The target, a nuclear transport factor 2 family protein from Comamonadaceae: MIAIDPGAADAVSAAAERLRLAMISPDATLDLLLSDALSYGHSDGKVEGKTDLVTHLLSGRYQFVTIDISDQSVALNDGVAVVRHTLEADTNDAGQPGHVKLKVLGIWQQEGEHWKMLARQAVRLPAP

The starting binder, a nanobody: QVQLVESGGGLVQPRGSLRLSCAASGFTFKDYLMSWYRQAPGKEREMVSTISGTLKLTNYSDSVKGRFTISRDNAKNTVYLHMNSLKPEDTAVYYCNAEDLTPNPWGQGTQVTVSS

Structure prediction before any mutation:
Amino acid sequence: MIAIDPGAADAVSAAAERLRLAMISPDATLDLLLSDALSYGHSDGKVEGKTDLVTHLLSGRYQFVTIDISDQSVALNDGVAVVRHTLEADTNDAGQPGHVKLKVLGIWQQEGEHWKMLARQAVRLPAP
Amino acid sequence: QVQLVESGGGLVQPRGSLRLSCAASGFTFKDYLMSWYRQAPGKEREMVSTISGTLKLTNYSDSVKGRFTISRDNAKNTVYLHMNSLKPEDTAVYYCNAEDLTPNPWGQGTQVTVSS
Repeated sequence: MIAIDPGAADAVSAAAERLRLAMISPDATLDLLLSDALSYGHSDGKVEGKTDLVTHLLSGRYQFVTIDISDQSVALNDGVAVVRHTLEADTNDAGQPGHVKLKVLGIWQQEGEHWKMLARQAVRLPAP
Repeated sequence: QVQLVESGGGLVQPRGSLRLSCAASGFTFKDYLMSWYRQAPGKEREMVSTISGTLKLTNYSDSVKGRFTISRDNAKNTVYLHMNSLKPEDTAVYYCNAEDLTPNPWGQGTQVTVSS
């Protein structure tokens, strides 16, 4: 079987990059990039669905000023991609400045012509 | 094959109203952000409004905010533009489009003319 598609890894990486930008400047592309079945786990253990996450991003309850991604890996398995990376961000949640450094697991699923984030979990890394 | 068919344009008096429709086929409509664009003679095509797939998140250009309303009916594969308080500067050919669709053809558009 030749089921590995190098173009798919590039497509997932491009979708993840679009999501990074949409987390910094929230807009309607969030609807495209997130599965309707999204399970979004925050570093404190809270889990949200797509509607709540998007609402909080649009309102500024969650606000990312910068997001820097490092050490990203993409592992494909048919229509599912496992994306891991380190995320470091300056935040301004509800107007309160902060800083986070996280290890993130993202599960992306191909839904028709689009790769969408189906699940995400983050854990905090110690501050330097 | 992707098709986008705009309709509902016409000649209207200033401060009048019009509803545009765009029938879409050949792709999974609910998965795409849909946009209205317009092009006046001698000008570049400009974005007017957008609406996202299932959450129906909307955005408007500054020139139409508060006067135009975009909506969609995913069961009918149709996007609408309700235009109120029309001005002569709204005169243009109006097009709908699905963002990020490949290939991304344009339809014939529908002419809106606001009389002076």

The site spans helical residues of the target, including Arg18, Ala28 to Leu33, Lys50, Val54 and Leu58, along with loop residue Asp36 and a strand-and-loop stretch from Glu111 to Lys116. The nanobody meets it with its three binding loops, CDR1 to CDR3, and is numbered sequentially rather than by an antibody scheme.

All structures and binding effects here come from computation, not measurement. Each mutant is built on the template, the best design so far, and compared with it. Changes are always in the binder.

## Ser52Arg and Leu55Gln

Which word fits the predicted binding of the Ser52Arg, Leu55Gln mutant: stronger or weaker? Weaker.

In the template's CDR2, Ser52 hydrogen-bonds to the target's Asp31, while Leu55 rests against that residue, Lys50 and Val54. The mutant has no reliable pose, so its contacts are unknown. Arginine may be too long for serine's place, and glutamine puts a polar amide where leucine offers hydrocarbon.

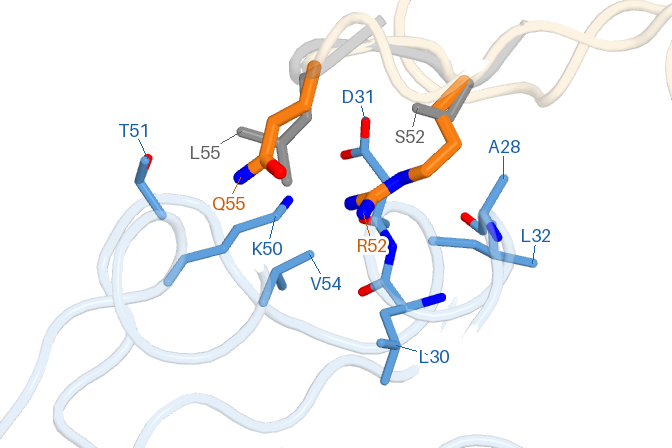
Ser52Arg and Leu55Gln overlaid on the template's pose near target Asp31, Lys50 and Val54, with old side chains gray, new ones orange and target residues blue. Dashes in these pictures mark polar contacts in a single prediction; only those that persist from model to model count as bonds in the text.

## Asp31Trp and Leu55Trp

Is the Asp31Trp, Leu55Trp mutant expected to keep, gain or lose binding? It is likely to lose binding.

The binder has its own Asp31, in CDR1, which forms a salt bridge with the target's Lys116. Tryptophan cannot supply that charge, and a second tryptophan may crowd the space Leu55 fills. No dependable pose emerges to tell these explanations apart.

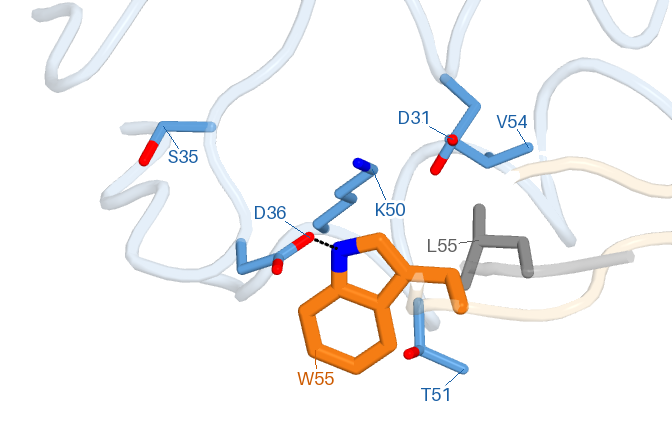
Leu55Trp beside target Asp31, Lys50, Thr51 and Val54.

## Ser52Val and Leu55Lys

Should the Ser52Val, Leu55Lys mutant be considered a downgrade from the template? Yes, a predicted downgrade.

Valine lacks the hydroxyl that Ser52 can offer the target's Asp31, and lysine brings a positive charge toward the target's Lys50. Either could hurt, though the mutant's placement is too uncertain to say.

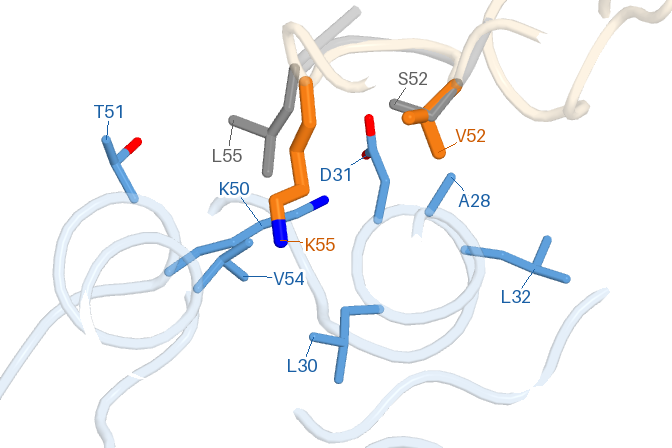
Ser52Val and Leu55Lys overlaid on the template's pose near target Asp31, Lys50 and Val54.

## Asp100Phe and Leu101Asp

With Asp100Phe and Leu101Asp, is the modelled binding stronger or weaker? Weaker.

In CDR3, Asp100 forms a salt bridge with the target's Arg18, and Leu101 only grazes the target's Glu113. The changes remove that bridge and move the negative charge one position along. Without a trustworthy pose, we cannot see what either new side chain does.

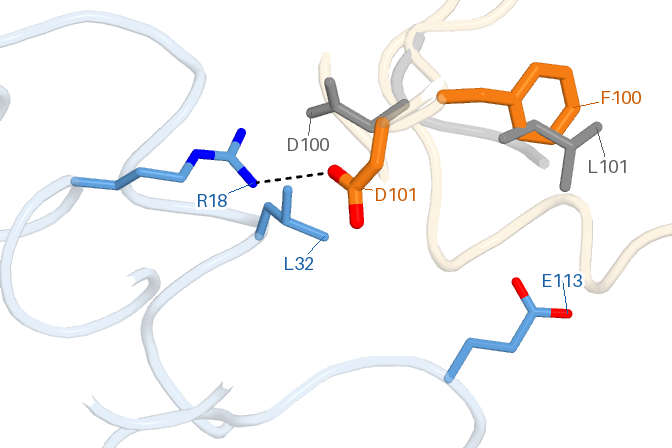
Asp100Phe and Leu101Asp with target Arg18, Leu32 and Glu113.

## Tyr32His, Thr54Ala and Leu55Asn

Would we expect Tyr32His, Thr54Ala and Leu55Asn together to keep, gain or lose binding? They are likely to lose it.

Tyr32, in CDR1, hydrogen-bonds to the target's Glu113 and His114 and lies against the latter. Thr54 hydrogen-bonds to the target's Asp31 and Asp36. Histidine shortens the reach, alanine removes a hydroxyl, and asparagine makes position 55 polar. The mutant finds no clear pose, and the blame cannot be divided.

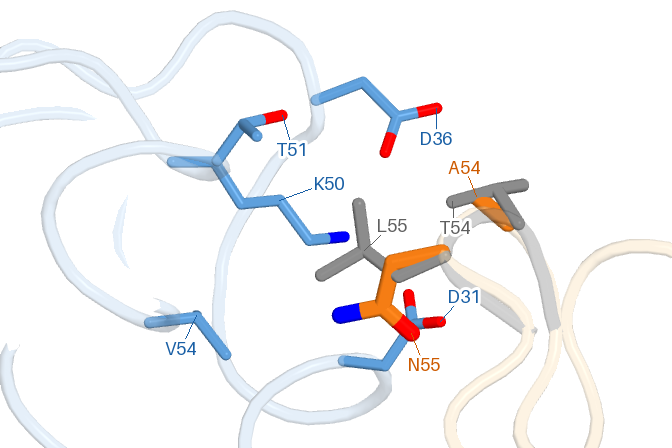
Thr54Ala and Leu55Asn overlaid on the template's pose near target Asp31, Asp36 and Val54.

## Tyr32Ile and Leu57Pro

Does the Tyr32Ile, Leu57Pro mutant count as a step down? Yes, the prediction is a step down.

Isoleucine has no side-chain group to take over Tyr32's hydrogen bonds. Leu57, in CDR2, packs against the target's Ala28 and Leu58, and proline may both shrink that contact and bend the loop. These remain inferences, since the pose is unresolved.

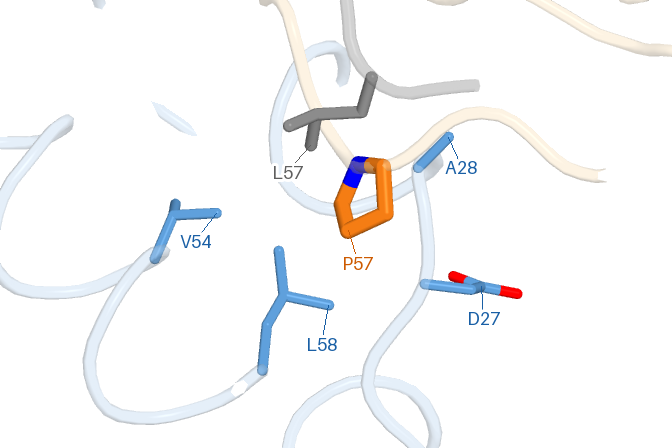
Leu57Pro overlaid on the template's pose near target Ala28, Val54 and Leu58.

## Leu57Ile and Asp100Tyr

Pick the word for the computed binding of the Leu57Ile, Asp100Tyr mutant: stronger or weaker? Stronger.

Ile57 keeps leucine's contacts with the target's Ala28 and Leu58. Tyr100 gives up the salt bridge to the target's Arg18 and lies against its Thr29 and Leu32, where a broad ring suits the nonpolar surface. That new packing is the likelier source of the gain, although neither change is tested alone. This mutant becomes the template.

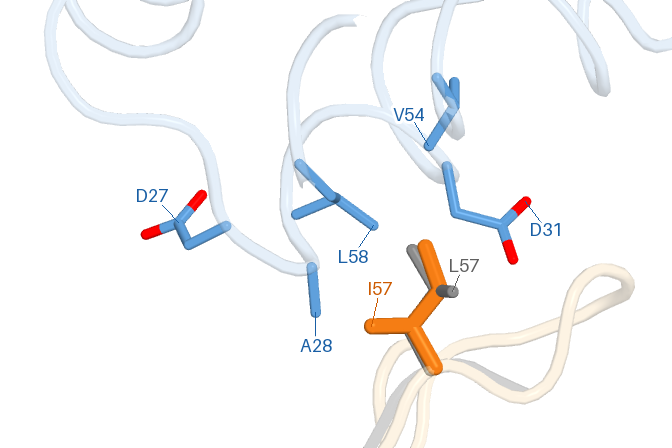
Leu57Ile beside target Ala28, Val54 and Leu58.

## Leu55Gly and Leu101Val

Is the Leu55Gly, Leu101Val mutant predicted to keep, gain or lose binding? It is likely to lose a great deal.

Leu101 has no lasting contact in this template, whereas Leu55 covers the target's Asp31, Lys50 and Val54. Glycine removes that side chain and makes the backbone more flexible, so it is the stronger suspect. The mutant cannot be placed with confidence.

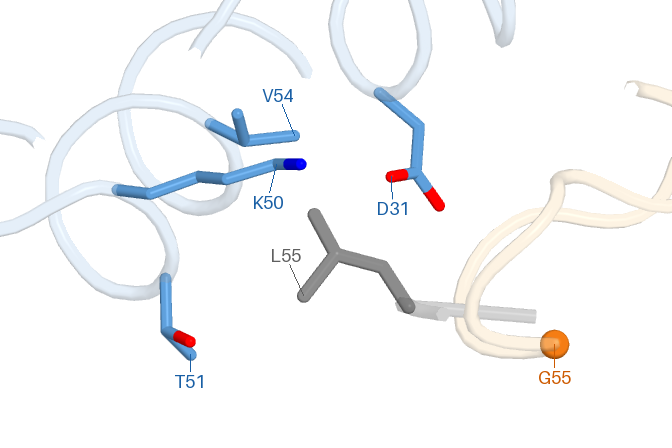
Leu55Gly overlaid on the template's pose near target Asp31, Lys50 and Val54.

## Leu55His and Tyr100Met

Should we regard the Leu55His, Tyr100Met mutant as a downgrade? Yes, a large one in the prediction.

Histidine puts a polar ring in leucine's place by the target's Val54. Methionine replaces the flat ring on the target's Thr29 and Leu32 with a flexible chain. Both packing contacts may suffer, but no settled pose confirms it.

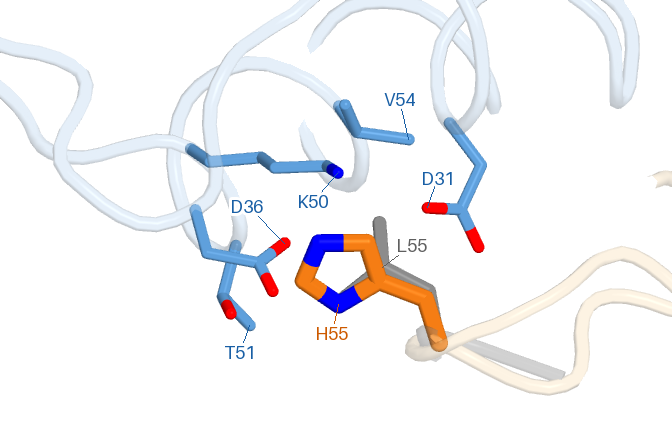
Leu55His overlaid on the template's pose near target Asp31, Lys50 and Val54.

## Thr54Asp, Ile57Phe and Tyr100Asn

Do Thr54Asp, Ile57Phe and Tyr100Asn make the predicted binding stronger or weaker? Much weaker.

Thr54 hydrogen-bonds to the target's Asp31 and Asp36, so an aspartate here would face two like charges. Phenylalanine adds bulk by the target's Ala28, and asparagine takes the ring away from its Leu32. Any of these could explain the loss, and the pose is too doubtful to choose among them.

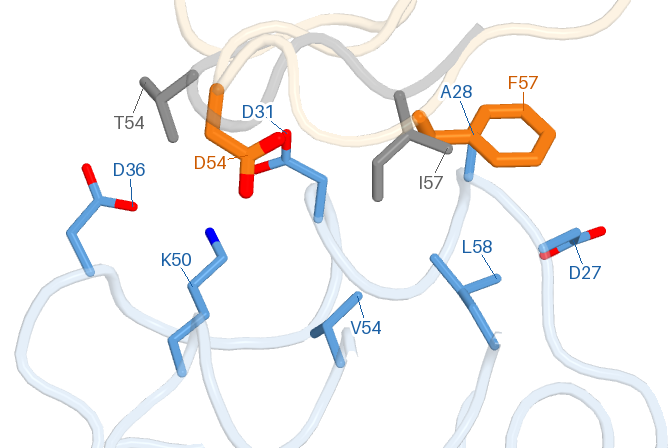
Thr54Asp and Ile57Phe overlaid on the template's pose near target Ala28, Asp31, Asp36 and Leu58.

## Thr28Ser, Glu99Ser and Leu101Asp

Is the Thr28Ser, Glu99Ser, Leu101Asp mutant expected to keep, gain or lose binding? It is likely to gain a great deal.

None of the three old residues holds a steady contact. Now Ser28, in CDR1, makes a backbone hydrogen bond to the target's Glu113, while in CDR3 Ser99 brushes its Leu32 and Asp101 its Arg18. The binder's Asp31 gains packing against target Lys116, though the binder's Lys30 also nears that like charge, and Ser52 loses a contact with target Ala28.

These modest shifts do not fully explain so large a gain. Asp101 may offer Arg18 a charge partner again, but it also appears in the weaker Asp100Phe mutant, so its context probably matters. All three changes enter the template.

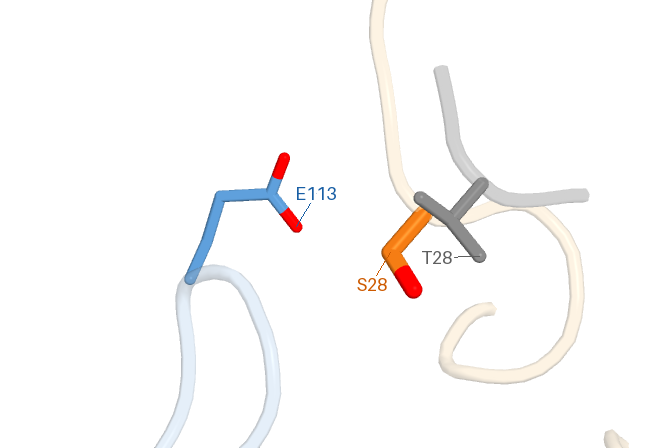
Thr28Ser beside target Glu113.

## Leu33Phe and Asn104Gly

Is the Leu33Phe, Asn104Gly mutant a downgrade from the template? No, it is a predicted upgrade.

Leu33, in CDR1, hardly reaches the target's Ala28 and Leu32. The larger Phe33 packs against both and against Thr29, plausibly filling a gap. Position 104 has no steady contact before or after, though glycine could affect CDR3's shape. Hydrogen bonds also form from the binder's Asp31 backbone, Tyr32 and Thr54 to the target's His114, Glu113 and Lys50 respectively, while Ser28 loses its bond. Both changes are carried forward.

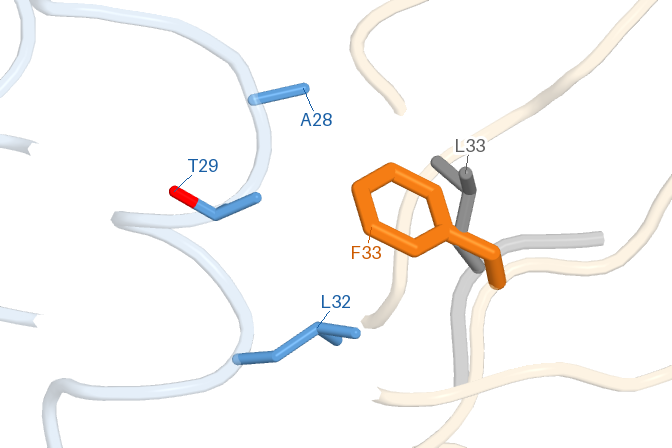
Leu33Phe beside target Ala28, Thr29 and Leu32.

## Ile57Leu and Thr102Lys

For the Ile57Leu, Thr102Lys mutant, is the modelled binding stronger or weaker? Neither; about equal.

Either side chain at position 57 rests on the target's Ala28, and neither at 102 holds a contact. Backbone hydrogen bonds appear from Ser28 to target Glu113 and from Tyr100 to target Arg18, perhaps offsetting the loss of a salt bridge that Asp101 makes with Arg18 in this template. The template stays.

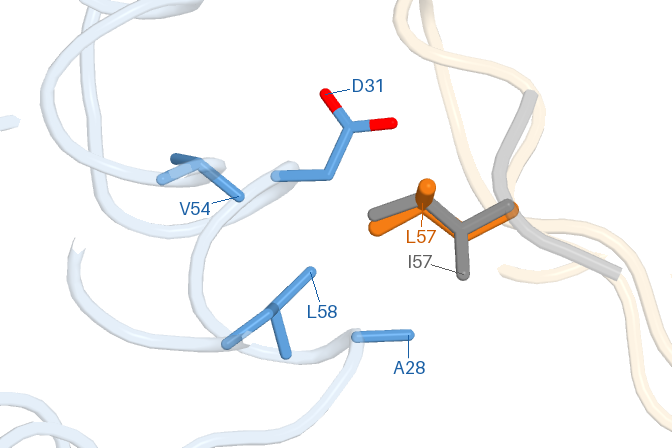
Ile57Leu beside target Ala28, Val54 and Leu58.

## Phe27Trp, Tyr32Val and Phe33Leu

Should Phe27Trp, Tyr32Val and Phe33Leu be expected to keep, gain or lose binding? They are likely to lose much of it.

Trp27 gives up phenylalanine's faint touch on the target's Glu113. Val32 loses tyrosine's hold on target Glu113 and His114, and merely skims Leu32. Leu33 again falls short of packing on target Ala28 and Leu32. The backbone bonds of the binder's Asp31 and Lys56 and the Asp101 salt bridge also go, although Tyr100 gains a backbone bond to target Arg18. Losing the rings at 32 and 33 probably matters most.

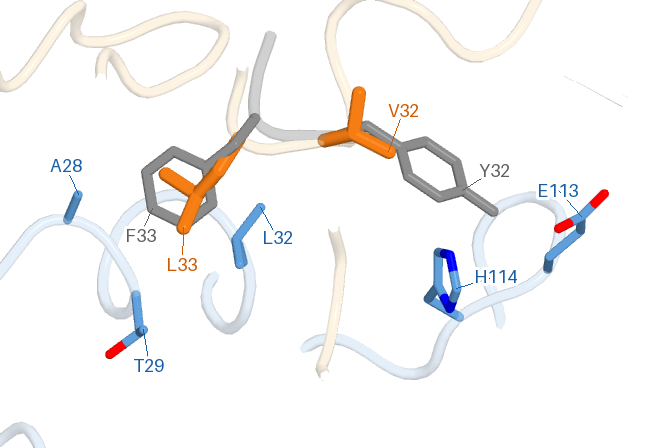
Tyr32Val and Phe33Leu with target Ala28, Thr29, Leu32, Glu113 and His114.

## Phe33Tyr and Leu55Tyr

Would the Phe33Tyr, Leu55Tyr mutant be a step down? Yes, the computed drop is steep.

Tyr33 adds a hydroxyl to a ring lying on the target's Ala28, Thr29 and Leu32, where it may lack room or a partner. Tyr55 may be too bulky for leucine's seat among target Asp31, Lys50, Thr51 and Val54. With no credible pose, neither change can be singled out.

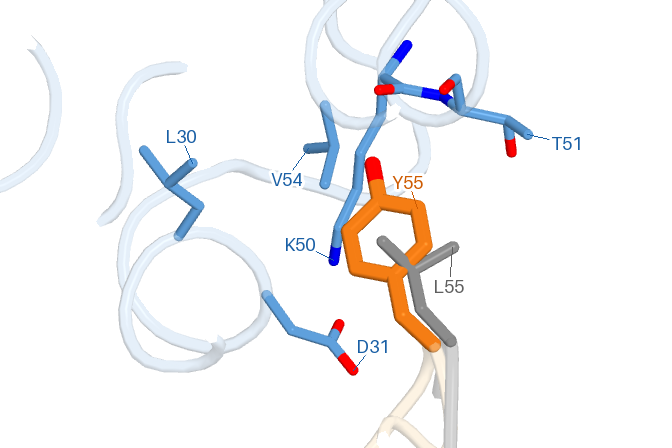
Leu55Tyr overlaid on the template's pose near target Asp31, Lys50, Thr51 and Val54.

## Lys56Gly and Ile57Leu

Which describes the predicted binding of the Lys56Gly, Ile57Leu mutant: stronger or weaker? Neither; it is about the same.

Lys56 bonds to the target's Asp31 through the backbone, and glycine keeps that bond, suggesting the side chain adds little. Leu57 still meets target Ala28. The Ser28 and Tyr100 backbone bonds again appear as the Asp101 salt bridge goes. The template is unchanged.

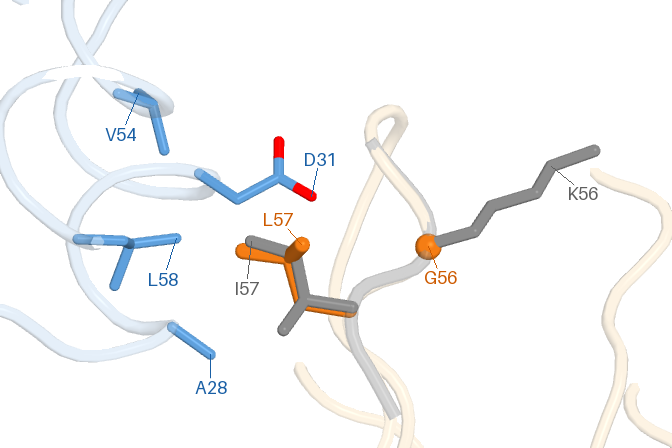
Lys56Gly and Ile57Leu with target Ala28, Asp31, Val54 and Leu58.

## Tyr32Lys, Gly53Ser and Ile57Gly

Is the Tyr32Lys, Gly53Ser, Ile57Gly mutant expected to keep, gain or lose binding? It is likely to lose heavily.

Lysine could in principle pair with the target's Glu113, but it has no ring to lay against His114. Serine adds a side chain where Gly53's backbone bonds to target Asp31, and Gly57 has none to offer target Ala28. The pose is unreliable, so these causes are conjecture.

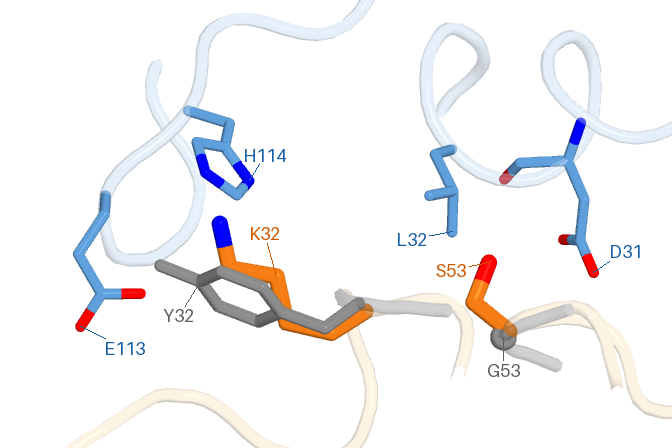
Tyr32Lys and Gly53Ser overlaid on the template's pose near target Asp31, Glu113 and His114.

## What the target asks of a binder

The best design carries Thr28Ser, Leu33Phe, Leu57Ile, Glu99Ser, Asp100Tyr, Leu101Asp and Asn104Gly. It is predicted to bind far better than the start, with a confidently modelled interface.

Its sequence: QVQLVESGGGLVQPRGSLRLSCAASGFSFKDYFMSWYRQAPGKEREMVSTISGTLKITNYSDSVKGRFTISRDNAKNTVYLHMNSLKPEDTAVYYCNASYDTPGPWGQGTQVTVSS

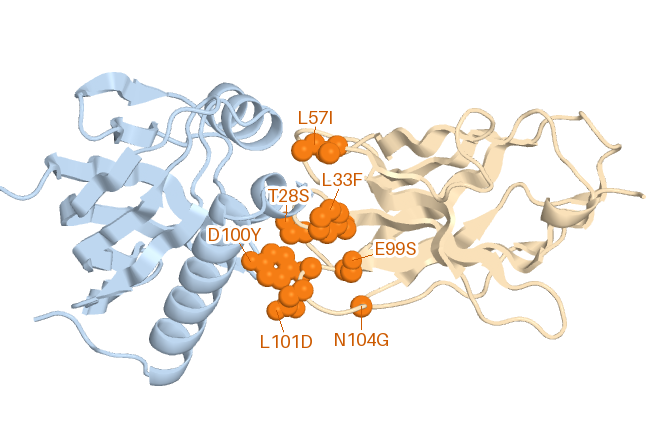
The whole final complex, with the target pale blue, the binder pale orange and side chains that differ from the start as orange spheres.

The predictions favor a CDR2 that surrounds the target's Asp31 with hydrogen bonds, using small residues at binder positions 52 to 54 (serine, glycine, threonine) and the backbone through 56. They favor leucine at 55, since every mutant replacing it fares worse, though always alongside other changes. Leucine or isoleucine serves at 57, against the target's Ala28.

They also favor three aromatic side chains on the binder. Tyr32 meets the target's Glu113 and His114, and Phe33 covers its Ala28, Thr29 and Leu32. Tyr100, in the final model, packs against target Arg18, Leu32 and His114 and hydrogen-bonds to Arg18. Aspartates at binder positions 31 and 101 pair with the target's Lys116 and Arg18, although the latter bridge appears dispensable when other bonds replace it.

Binder positions 56 and 102 look tolerant. The predictions argue against crowding 52 to 55, putting an acid at 54 beside the target's aspartates, using proline or glycine at 57, and giving up the rings at 32, 33 and 100, with the caution that each of these lessons comes from changes made in combination.